# Covering a Charged, Greasy Helix Face: A Walk-Through of Antibody Edits Against a RelE/ParE-Family Toxin

## The chemical problem

The target is a RelE/ParE family toxin from the Bacteroidota/Chlorobiota group, the toxic half of a bacterial toxin-antitoxin pair. The binder is an antibody Fv, a heavy-chain and a light-chain variable domain. Every structure and every binding outcome here is inferred by computation; nothing has been measured at the bench.

Target sequence: MGMRIYWTQTALTNLEDIFEYYKLNTTLKVARKLVKEIVATTLLLQNRPKIGRKEELLHDRKLEYRFLVVRNYKIIYWTEDNYIKIATVFDTRQDPGEIEKTL

Starting design, heavy-chain then light-chain: VH: EVQLVESGGGLVQPGGSLRLSCAASGFTFSDYFMHWVRQAPGKGLEWVASIISTNSQISYADSVKGRFTISADTSKNTAYLQMNSLRAEDTAVYYCAREEEDDDGDFDFELDYWGQGTLVTVSS VL: DIQMTQSPSSLSASVGDRVTITCRASQSVIFNLAWYQQKPGKAPKLLIYSASVRESGVPSRFSGSRSGTDFTLTISSLQPEDFATYYCQQEFMYPSTFGQGTKVEIK

A model of the two together, with the target as the first chain:
């Protein structure tokens, strides 16, 4: 069977922030669609955990971080045991140095 | 009018097989994701399987992985659940349900329409 | 997997009562929470989706709300046709999961 997806608290907080931002600044429908698209993209990892590119900003970490891109968001993850662990969902329109501060 | 009609339920011995069908009408079948949800007698609802037609993604509950196969035939507006290696704990009413695929329309629904269900009894 | 814990498992109420049912997720499911009504021998019927949006045709006495991982279905003035079992469901992450159900009975 494929690997399991695990969302860290940081990543869940990121999704909640994305949802609330779009709900306030556009519509509930747009906010819902975006969150569903981000979550659905992670399903690709269950059978292909290494499909994401290595995250160069985190090359010096003990964990091997990789990412997928959905619209303006990087979904940063690593694998551990039988889990795909979603570390953060980062808005690429922000300072990339924020990734290093979080992870 | 929207209709989902399940069929193919019945009595089967453990280790047996059944194929459930969910015939859809009254809506554009390709605009919807299809789901199977079951309910054991006197118990709550348990999600079983989903087919997400946009990219043919399929998900199963752990309790049925490797034994059940969900599929759809858009030319017949029908979803299927092939159930193999049936066990007593698979005894339930099996519902099919639809979920609107996200688009730019005005509606976002979870499982907004359910069939009446078909009873599967696995007698040990 | 995300566990959905409903409470109470059953309650007795009279016509006209305000009824509150809660559903707690074991982790954030954001907005991806639906409420269903099921009467004996019938399929479930969608009441509320996206935590708080009423499905078309659902009476205004039904409302849903979210506080973090806690979700609430409220029936402001219970009617005879509202005696049923209610389920919450998350579809944030597969496997999708339902609460155990809350049976609302006549007192």
């Amino acid at each position: 069977m494929g690997m399991r997806i695990y969302w860290t608290q940081t990543a869940l907080t990121n999704l909640e922030d994305i949802f609330e931002y779009y709900k306030l600044n556009t519509t509930l429908k747009v906010a819902r669609k975006l969150v569903k698209e981000i979550v659905a993209t992670t399903l690709l990892l269950q059978n292909r955990p290494k499909i994401g590119r290595k995250e160069e900003l985190l090359h010096d970490r003990k964990l091997e971080y990789r990412f997928l891109v959905v619209r303006n968001y990087k979904i940063i993850y690593w694998t551990e045991d039988n889990y795909i662990k979603i570390a953060t969902v980062f808005d690429t329109r922000q300072d990339p140095g924020e990734i290093e501060k979080t992870l | 009018e929207v209709q989902l009609v399940e069929s193919g339920g019945g009595l089967v011995q453990p280790g047996g097989s059944l194929r459930l069908s969910c015939a859809a009408s009254g809506f554009t079948f390709s605009d919807y994701f299809m789901h199977w949800v079951r309910q054991a007698p006197g118990k709550g609802l348990e999600w079983v399987a989903s087919i997400i037609s946009t990219n043919s993604q399929i998900s199963y509950a752990d309790s049925v992985k490797g034994r059940f196969t969900i599929s759809a035939d858009t030319s017949k507006n029908t979803a299927y659940l092939q159930m193999n290696s049936l066990r007593a704990e698979d005894t339930a009413v099996y519902y099919c349900a639809r979920e609107e695929e996200d688009d730019d329309g005005d509606f976002d629904f979870e499982l907004d329409y359910w069939g009446q269900g078909t009873l599967v009894t696995v007698s040990s | 997997d995300i566990q959905m814990t409903q409470s109470p498992s059953s309650l007795s109420a009279s016509v006209g009562d305000r009824v509150t049912i809660t559903c707690r997720a074991s982790q954030s499911v954001i907005f991806n929470l639906a409420w269903y009504q099921q009467k004996p021998g019938k399929a479930p019927k969608l009441l509320i989706y996206s935590a708080s949006v009423r499905e078309s045709g659902v009476p205004s006495r039904f409302s849903g709300s979210r506080s973090g991982t806690d979700f609430t279905l409220t029936i402001s003035s219970l009617q005879p046709e509202d005696f049923a079992t209610y389920y919450c469901q998350q579809e944030f992450m597969y496997p999708s999961t339902f609460g155990q159900g809350t049976k609302v009975e006549i007192k």

Residues are numbered sequentially along each chain, not by an antibody scheme.

The site is mostly helical, and it asks for two things at once. Target residues L12, L15, F19, V35, V39, A40 and L43 offer nonpolar surface, which favors greasy side chains. Threaded among them are target K29, R32, K33 and K36, whose positive charges favor acids. A good binder has to cover the first group without leaving the second unanswered.

In the starting model, the light-chain supplies much of the greasy cover. I30 packs against target L15, E16 and F19, F31 against F19, R32 and V35, and F92 against W7, L12, L15 and V39. The heavy-chain brings acids: E99 pairs with target K36, E110 with R32, and D62 with R4. Light-chain D1 also pairs with R4, and light-chain R66 with E16.

Each mutant below is compared with the working design, meaning the best design so far. An edit is carried forward only when its mutant replaces that design.

## 1. Heavy-chain E110->W + light-chain Q27->G

Mutant heavy-chain E110->W + light-chain Q27->G: predicted affinity goes down, so the working design stays as it is. In that design, heavy-chain E110, in the third CDR loop (CDR-H3), forms a salt bridge with target R32. Light-chain Q27, in CDR-L1, only grazes target W7 and L12. The mutant's pose is too uncertain to read new contacts from. A likely reason for the drop is that tryptophan carries no negative charge to pair with R32, though the glycine edit may also contribute.

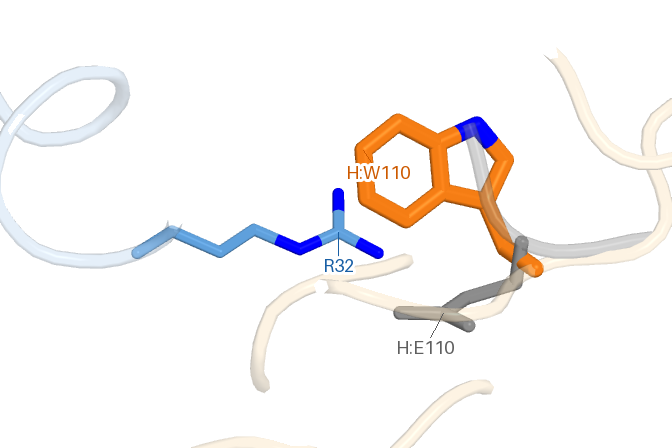
Heavy-chain E110->W laid onto the earlier design's pose, near target R32, with the old side chain in gray, the new one in orange and the target's residues in blue. In every panel, a dashed line is a polar contact in that particular model; the text follows the consensus of the predictions, so the two can differ.

## 2. Heavy-chain D108->H + light-chain Q27->W + light-chain F31->Q

On this prediction, heavy-chain D108->H + light-chain Q27->W + light-chain F31->Q would make binding weaker, and none of the three is kept. Before the edits, light-chain F31 in CDR-L1 packs on target F19, R32 and V35. Heavy-chain D108 in CDR-H3 and light-chain Q27 make only slight contacts, with K29 and R32 and with W7 and L12 respectively. No reliable new contacts can be listed. Polar glutamine is probably a poorer partner than phenylalanine for F19 and V35, but the three edits are not separated.

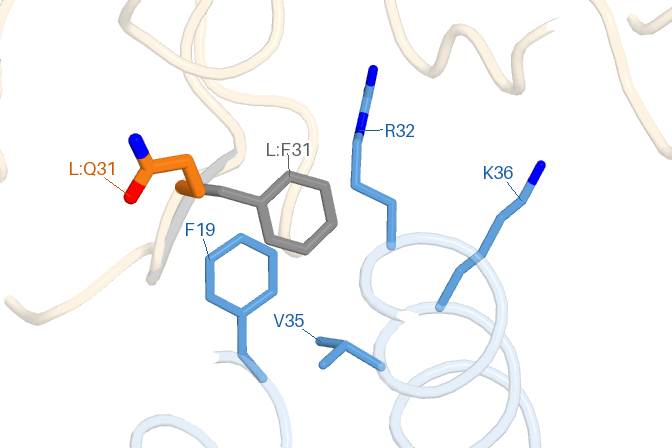
Light-chain F31->Q with target residues F19, R32, V35 and K36.

## 3. Heavy-chain E99->Q + light-chain I30->R

The heavy-chain E99->Q + light-chain I30->R mutant is built from the working design. Toward the target, it is predicted to be much the weaker binder, and it is set aside. Heavy-chain E99, in CDR-H3, starts out in a salt bridge with target K36, while light-chain I30, in CDR-L1, packs on L15, E16 and F19. The model does not settle on a dependable pose for the replacements. Plausibly, arginine's charge sits badly against nonpolar L15 and F19, but losing the acid at 99 could matter as well.

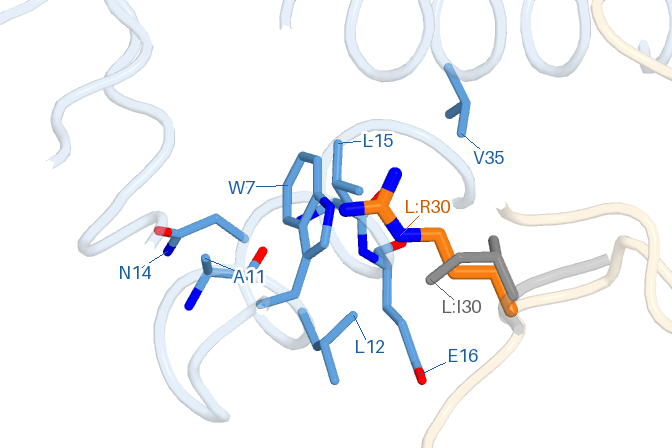
Light-chain I30->R laid onto the earlier design's pose, with target residues W7, A11, L12, N14, L15, E16 and V35.

## 4. Heavy-chain G105->A + light-chain F92->Y

Mutant heavy-chain G105->A + light-chain F92->Y: predicted affinity falls a long way, and the working design is unchanged. Heavy-chain G105, in CDR-H3, gives a backbone hydrogen bond to target K29. Light-chain F92, in CDR-L3, packs on W7, L12, L15 and V39. Both edits are small on paper, one adding a methyl group and the other a hydroxyl. With no trustworthy pose for the mutant, the contacts do not explain so large a drop.

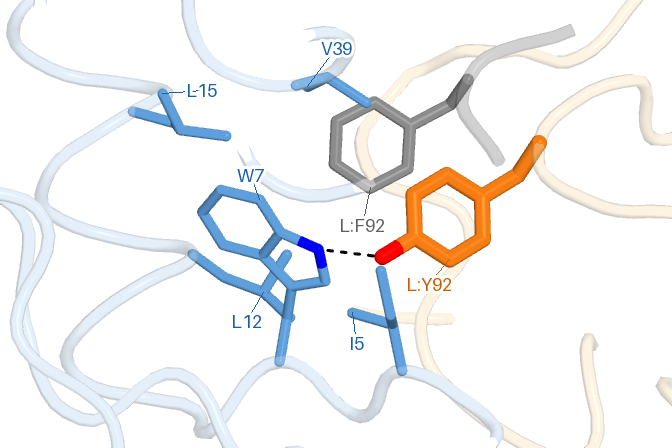
Light-chain F92->Y with target residues I5, W7, L12, L15 and V39.

## 5. Heavy-chain Q57->S + heavy-chain D102->Y

On this prediction, heavy-chain Q57->S + heavy-chain D102->Y would make binding no different, so neither edit is adopted. Heavy-chain Q57, in CDR-H2, lightly touches target A40, L43 and L44; S57 holds no steady contact. Heavy-chain D102, in CDR-H3, goes from a slight touch on K33 to a tyrosine that packs on K33 and K36. Elsewhere, light-chain F31 loses its packing on R32 and V35, and light-chain Y94 loses L43. The new contacts and the lost ones may roughly cancel.

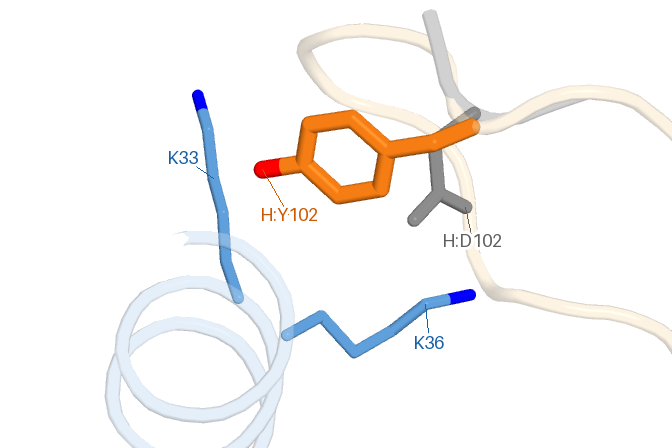
Heavy-chain D102->Y, with the old binder laid onto the new pose, beside target residues K33 and K36.

## 6. Heavy-chain Q57->I + heavy-chain G105->I + light-chain I30->V

The heavy-chain Q57->I + heavy-chain G105->I + light-chain I30->V mutant is built from the working design. Toward the target, it is predicted to be the stronger binder, and all three edits carry forward. Light-chain V30 keeps the packing on target L15, E16 and F19. Heavy-chain I57 makes a slight contact with L43 alone, and heavy-chain I105 only brushes K29, where G105 gave a backbone hydrogen bond. These contacts do not explain the gain, and no single edit can claim it.

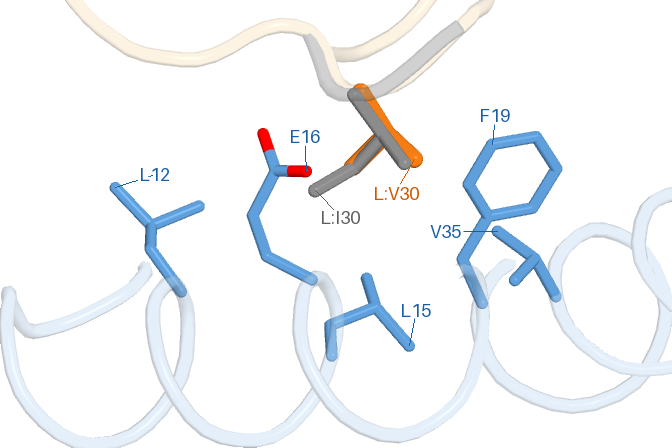
Light-chain I30->V with target residues L12, L15, E16, F19 and V35.

## 7. Heavy-chain F33->L + light-chain V30->A + light-chain F31->I

Mutant heavy-chain F33->L + light-chain V30->A + light-chain F31->I: predicted affinity drops sharply, and the working design stands. Light-chain V30 packs on target L15, E16 and F19, and its neighbor F31 on F19, R32, V35 and K36. Heavy-chain F33, in CDR-H1, has no steady target contact to lose. The mutant's own contacts cannot be read with confidence. Smaller side chains at 30 and 31 probably cover less of the nonpolar surface, though the share owed to F33->L is unknown.

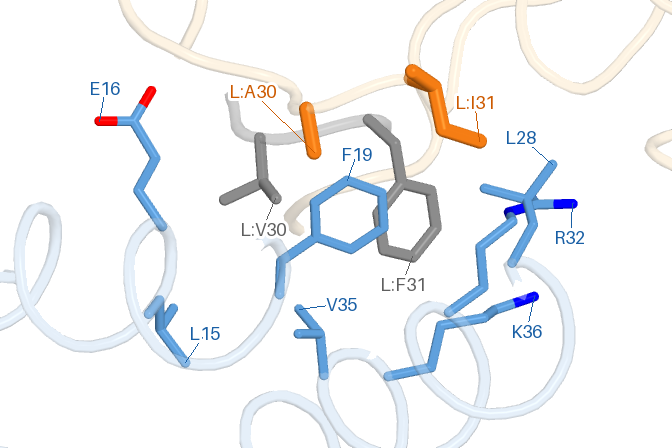
Light-chain V30->A and F31->I with target residues L15, E16, F19, L28, R32, V35 and K36.

## 8. Light-chain N32->F + light-chain S52->D

On this prediction, light-chain N32->F + light-chain S52->D would make binding stronger, and both edits join the working design. Neither original residue holds a steady target contact. In the mutant, F32, in CDR-L1, packs on target V35, K36 and V39, and D52, in CDR-L2, forms a salt bridge with R32. Light-chain S50 adds a backbone hydrogen bond to R32. The likely reason is a good chemical match, a greasy ring against valines and an acid beside an arginine, but the two contributions are not separated.

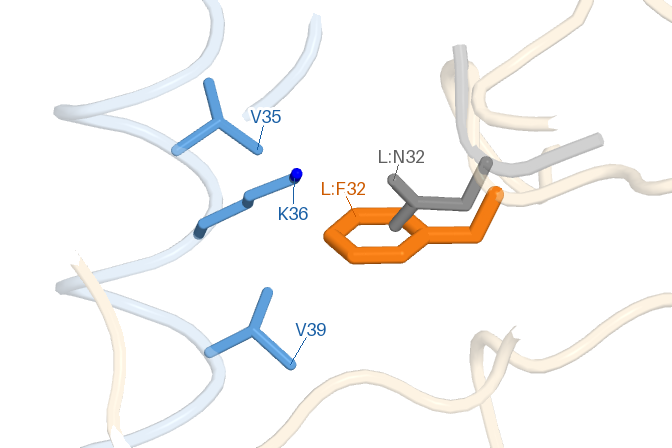
Light-chain N32->F with target residues V35, K36 and V39.

## 9. Heavy-chain F107->L + light-chain F32->T + light-chain F92->A

The heavy-chain F107->L + light-chain F32->T + light-chain F92->A mutant is built from the working design. Toward the target, it is predicted to be far the weaker binder, and it is dropped. Heavy-chain F107, in CDR-H3, loses its packing on target V39, A40 and L43, and light-chain F32 loses V35, K36 and V39. Light-chain A92 merely touches V39. The pose shifts: heavy-chain E99 gains a salt bridge with K36 and I57 packs on L43 and L44, while heavy-chain D108 loses its salt bridge with K36 and light-chain F31 lets go of R32 and V35. Threonine's smaller, more polar side chain probably contributes at 32, but the blame is shared.

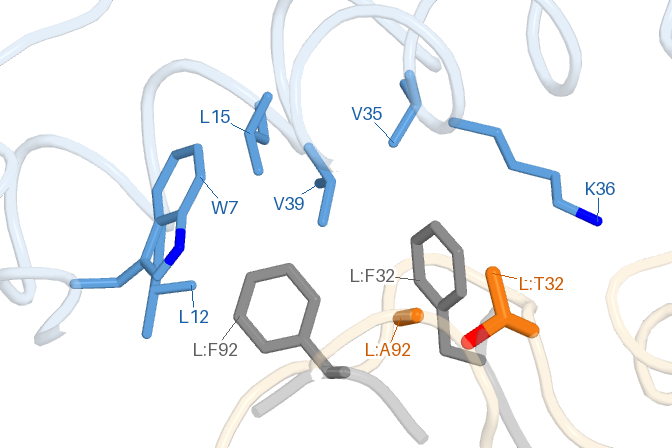
Light-chain F32->T and F92->A with target residues W7, L12, L15, V35, K36 and V39.

## 10. Light-chain F31->M + light-chain S50->D + light-chain D52->H

Mutant light-chain F31->M + light-chain S50->D + light-chain D52->H: predicted affinity goes down, and the edits are not kept. The acid effectively changes places. D50 now packs on target R32 and forms a salt bridge with it, while H52 gives up that pairing and packs on L28. M31 keeps F19 but loses R32, V35 and K36. Since R32 still has an acidic partner, the narrower cover from M31 is a plausible reason, though not an isolated one.

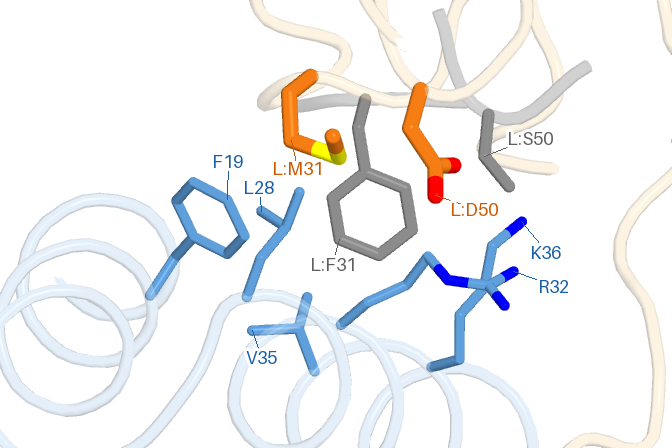
Light-chain F31->M and S50->D with target residues F19, L28, R32, V35 and K36.

## 11. Heavy-chain D104->S + light-chain F32->L

On this prediction, heavy-chain D104->S + light-chain F32->L would make binding no different, so the working design keeps D104 and F32. Heavy-chain D104, in CDR-H3, trades a salt bridge with target K33 for a slight touch by S104. Light-chain L32 packs on K36 only, without V35 and V39. Meanwhile heavy-chain S56 and F107 gain backbone hydrogen bonds to N47 and K36, and I57 packs on L43 as F107 leaves it. These gains may offset the losses.

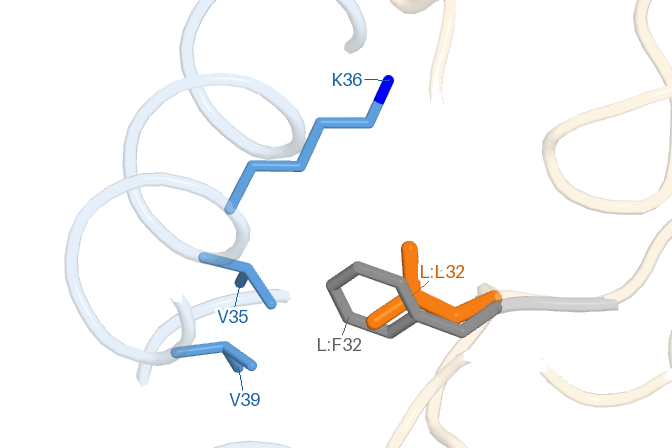
Light-chain F32->L with target residues V35, K36 and V39.

## 12. Light-chain F32->M + light-chain D52->T

The light-chain F32->M + light-chain D52->T mutant is built from the working design. Toward the target, it is predicted to be neither stronger nor weaker, and it is not adopted. M32 only grazes target K36, and T52 gives up the salt bridge with R32 for a light touch on L28. Light-chain S28 stops packing on E16, and S50 loses its backbone hydrogen bond to R32. With so many contacts gone and none gained, the model's contacts do not explain the level result.

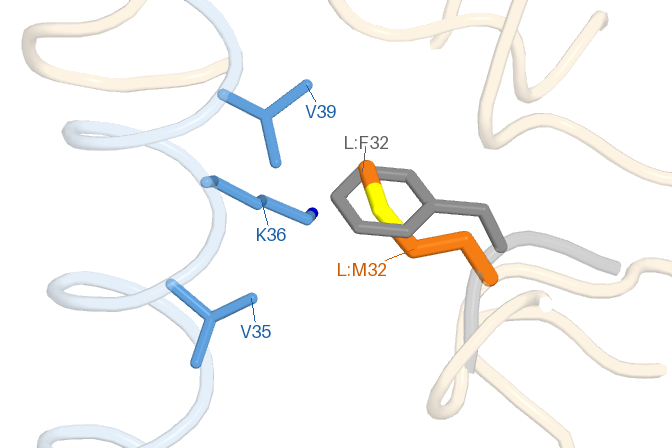
Light-chain F32->M with target residues V35, K36 and V39.

## 13. Heavy-chain F107->W + light-chain F31->E + light-chain F32->G

Mutant heavy-chain F107->W + light-chain F31->E + light-chain F32->G: predicted affinity falls heavily, and the working design remains. The binder adopts a different pose. Heavy-chain W107 packs on target K29 and K33 instead of V39, A40 and L43. Light-chain E31 still packs on F19 and finds a salt bridge with K23, but it loses R32, V35 and K36. G32 has no steady contact. Glycine has no side chain to cover V35 and V39, which probably hurts, but three edits and a new pose prevent a clean assignment.

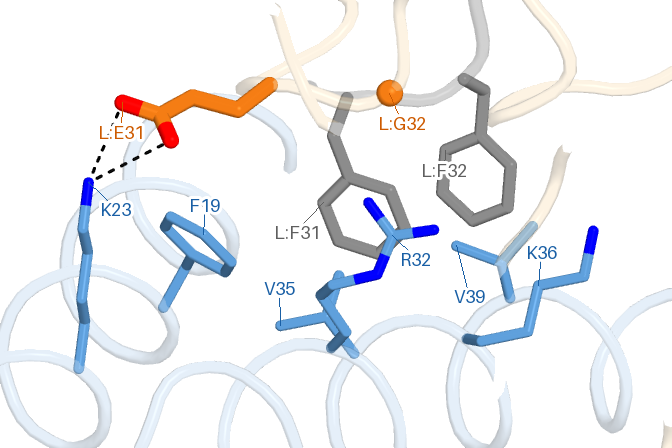
Light-chain F31->E and F32->G with target residues F19, K23, R32, V35, K36 and V39.

## 14. Heavy-chain I57->D + heavy-chain D104->S

On this prediction, heavy-chain I57->D + heavy-chain D104->S would make binding no different, and neither edit is carried forward. I57 has only slight contacts with target L43, Q46 and N47; D57 keeps just the one with N47. S104 loses the salt bridge with K33. In exchange, heavy-chain I105 packs on K33, and F107 packs on K36 and gives it a backbone hydrogen bond, while letting go of L43. The new contacts with the two lysines may compensate.

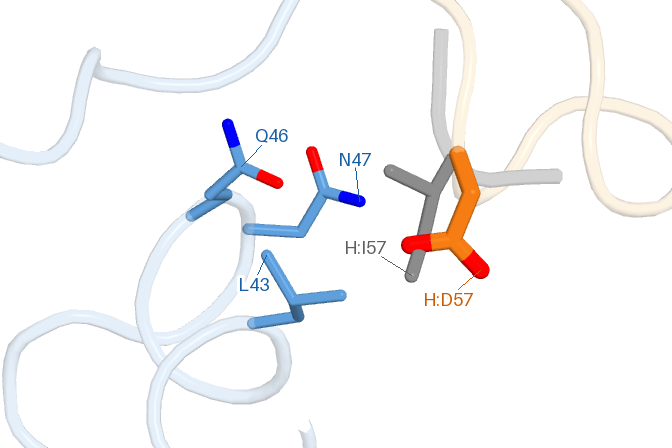
Heavy-chain I57->D with target residues L43, Q46 and N47.

## 15. Heavy-chain I105->F + light-chain F92->K

The heavy-chain I105->F + light-chain F92->K mutant is built from the working design. Toward the target, it is predicted to be the stronger binder, and both edits carry forward. I105 packs on target K36 alone; F105 packs on K33, K36, E37 and A40 and adds a backbone hydrogen bond to K36. Heavy-chain S56, D104 and F107 gain backbone hydrogen bonds to N47, K33 and K36, though F107 no longer packs on L43. Light-chain K92 gives up W7, L12 and L15 for slight contacts with V39 and L43. The larger F105 side chain is a plausible source of the gain, but the pair is not tested apart.

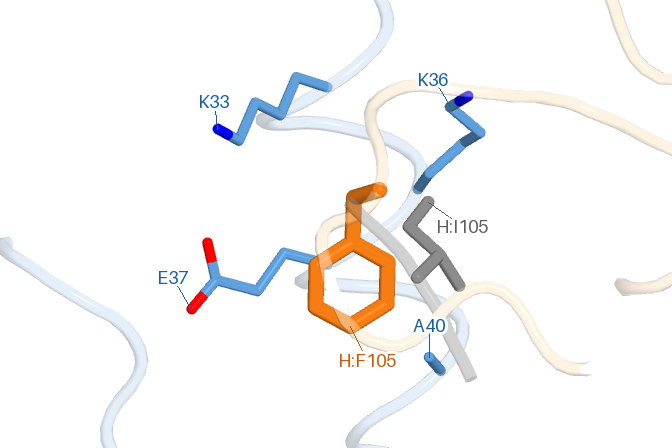
Heavy-chain I105->F with target residues K33, K36, E37 and A40.

## 16. Heavy-chain D104->G + heavy-chain F105->I + heavy-chain F107->L

Mutant heavy-chain D104->G + heavy-chain F105->I + heavy-chain F107->L: predicted affinity drops steeply, and the edits are rejected. I105 keeps only A40, and G104 has no steady contact. L107 packs on target V39, A40 and L43, but the backbone hydrogen bond to K36 is gone. As the pose shifts, heavy-chain D106 loses a salt bridge with K33, S56 its hydrogen bond to N47, and light-chain M93 its packing on L15; light-chain K92 gains W7. The smaller isoleucine at 105 probably gives less cover, but it is one change among three.

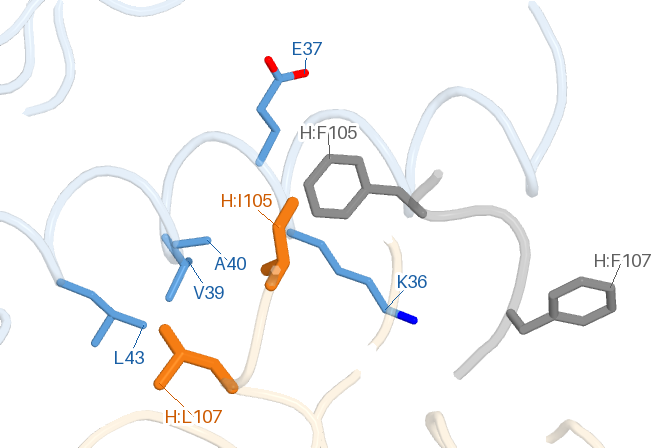
Heavy-chain F105->I and F107->L, with the old binder laid onto the new pose, beside target residues K36, E37, V39, A40 and L43.

## The final design

The overall best is the working design left standing after mutant 15. It carries heavy-chain Q57->I and G105->F, and light-chain I30->V, N32->F, S52->D and F92->K. It is predicted to bind far more strongly than the starting design.

Final design, heavy-chain then light-chain: VH: EVQLVESGGGLVQPGGSLRLSCAASGFTFSDYFMHWVRQAPGKGLEWVASIISTNSIISYADSVKGRFTISADTSKNTAYLQMNSLRAEDTAVYYCAREEEDDDFDFDFELDYWGQGTLVTVSS VL: DIQMTQSPSSLSASVGDRVTITCRASQSVVFFLAWYQQKPGKAPKLLIYSADVRESGVPSRFSGSRSGTDFTLTISSLQPEDFATYYCQQEKMYPSTFGQGTKVEIK

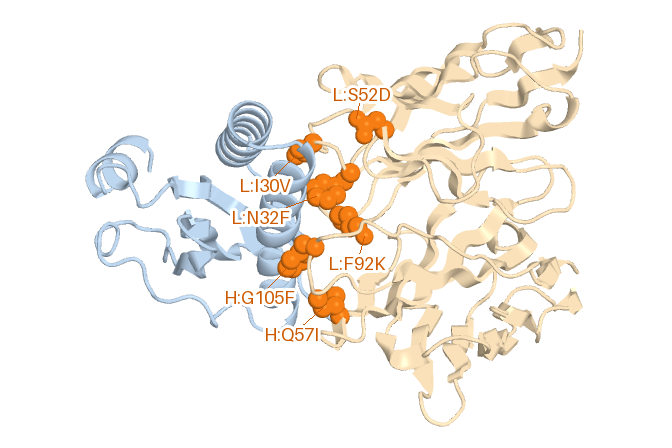
The whole final complex, with the target in pale blue, the binder in pale orange and the side chains that differ from the start as orange spheres.

## What this target wants from a binder

The predictions favor a continuous greasy patch on light-chain CDR-L1. Position 30 suits isoleucine or valine against target L15 and F19; the mutants with arginine or alanine there fare far worse. Position 31 favors phenylalanine, since every mutant that replaces it, with Q, I, M or E, is predicted weaker. Position 32 wants nonpolar bulk: phenylalanine arrives with a gain, leucine and methionine appear in level results, and threonine and glycine in steep losses.

On the heavy-chain, position 105 favors a large nonpolar side chain, with phenylalanine the best seen, over target K33, K36 and A40. Phenylalanine at 107 is best left alone, as leucine and tryptophan appear only in much weaker mutants.

Acids suit the ring of target lysines and arginines, but not every one is essential. Light-chain D52 pairs with R32, yet threonine there sits in a level result, and heavy-chain D104->S is level twice. Heavy-chain 57 also tolerates change. Light-chain 92 is a caution against simple rules: tyrosine and alanine appear in large losses, lysine in a gain.

What to avoid, on these predictions, is polar, charged or shrunken side chains at light-chain 30 and 31, and loss of bulk at light-chain 32. Every mutant here combines edits, so these are leanings, best checked one edit at a time.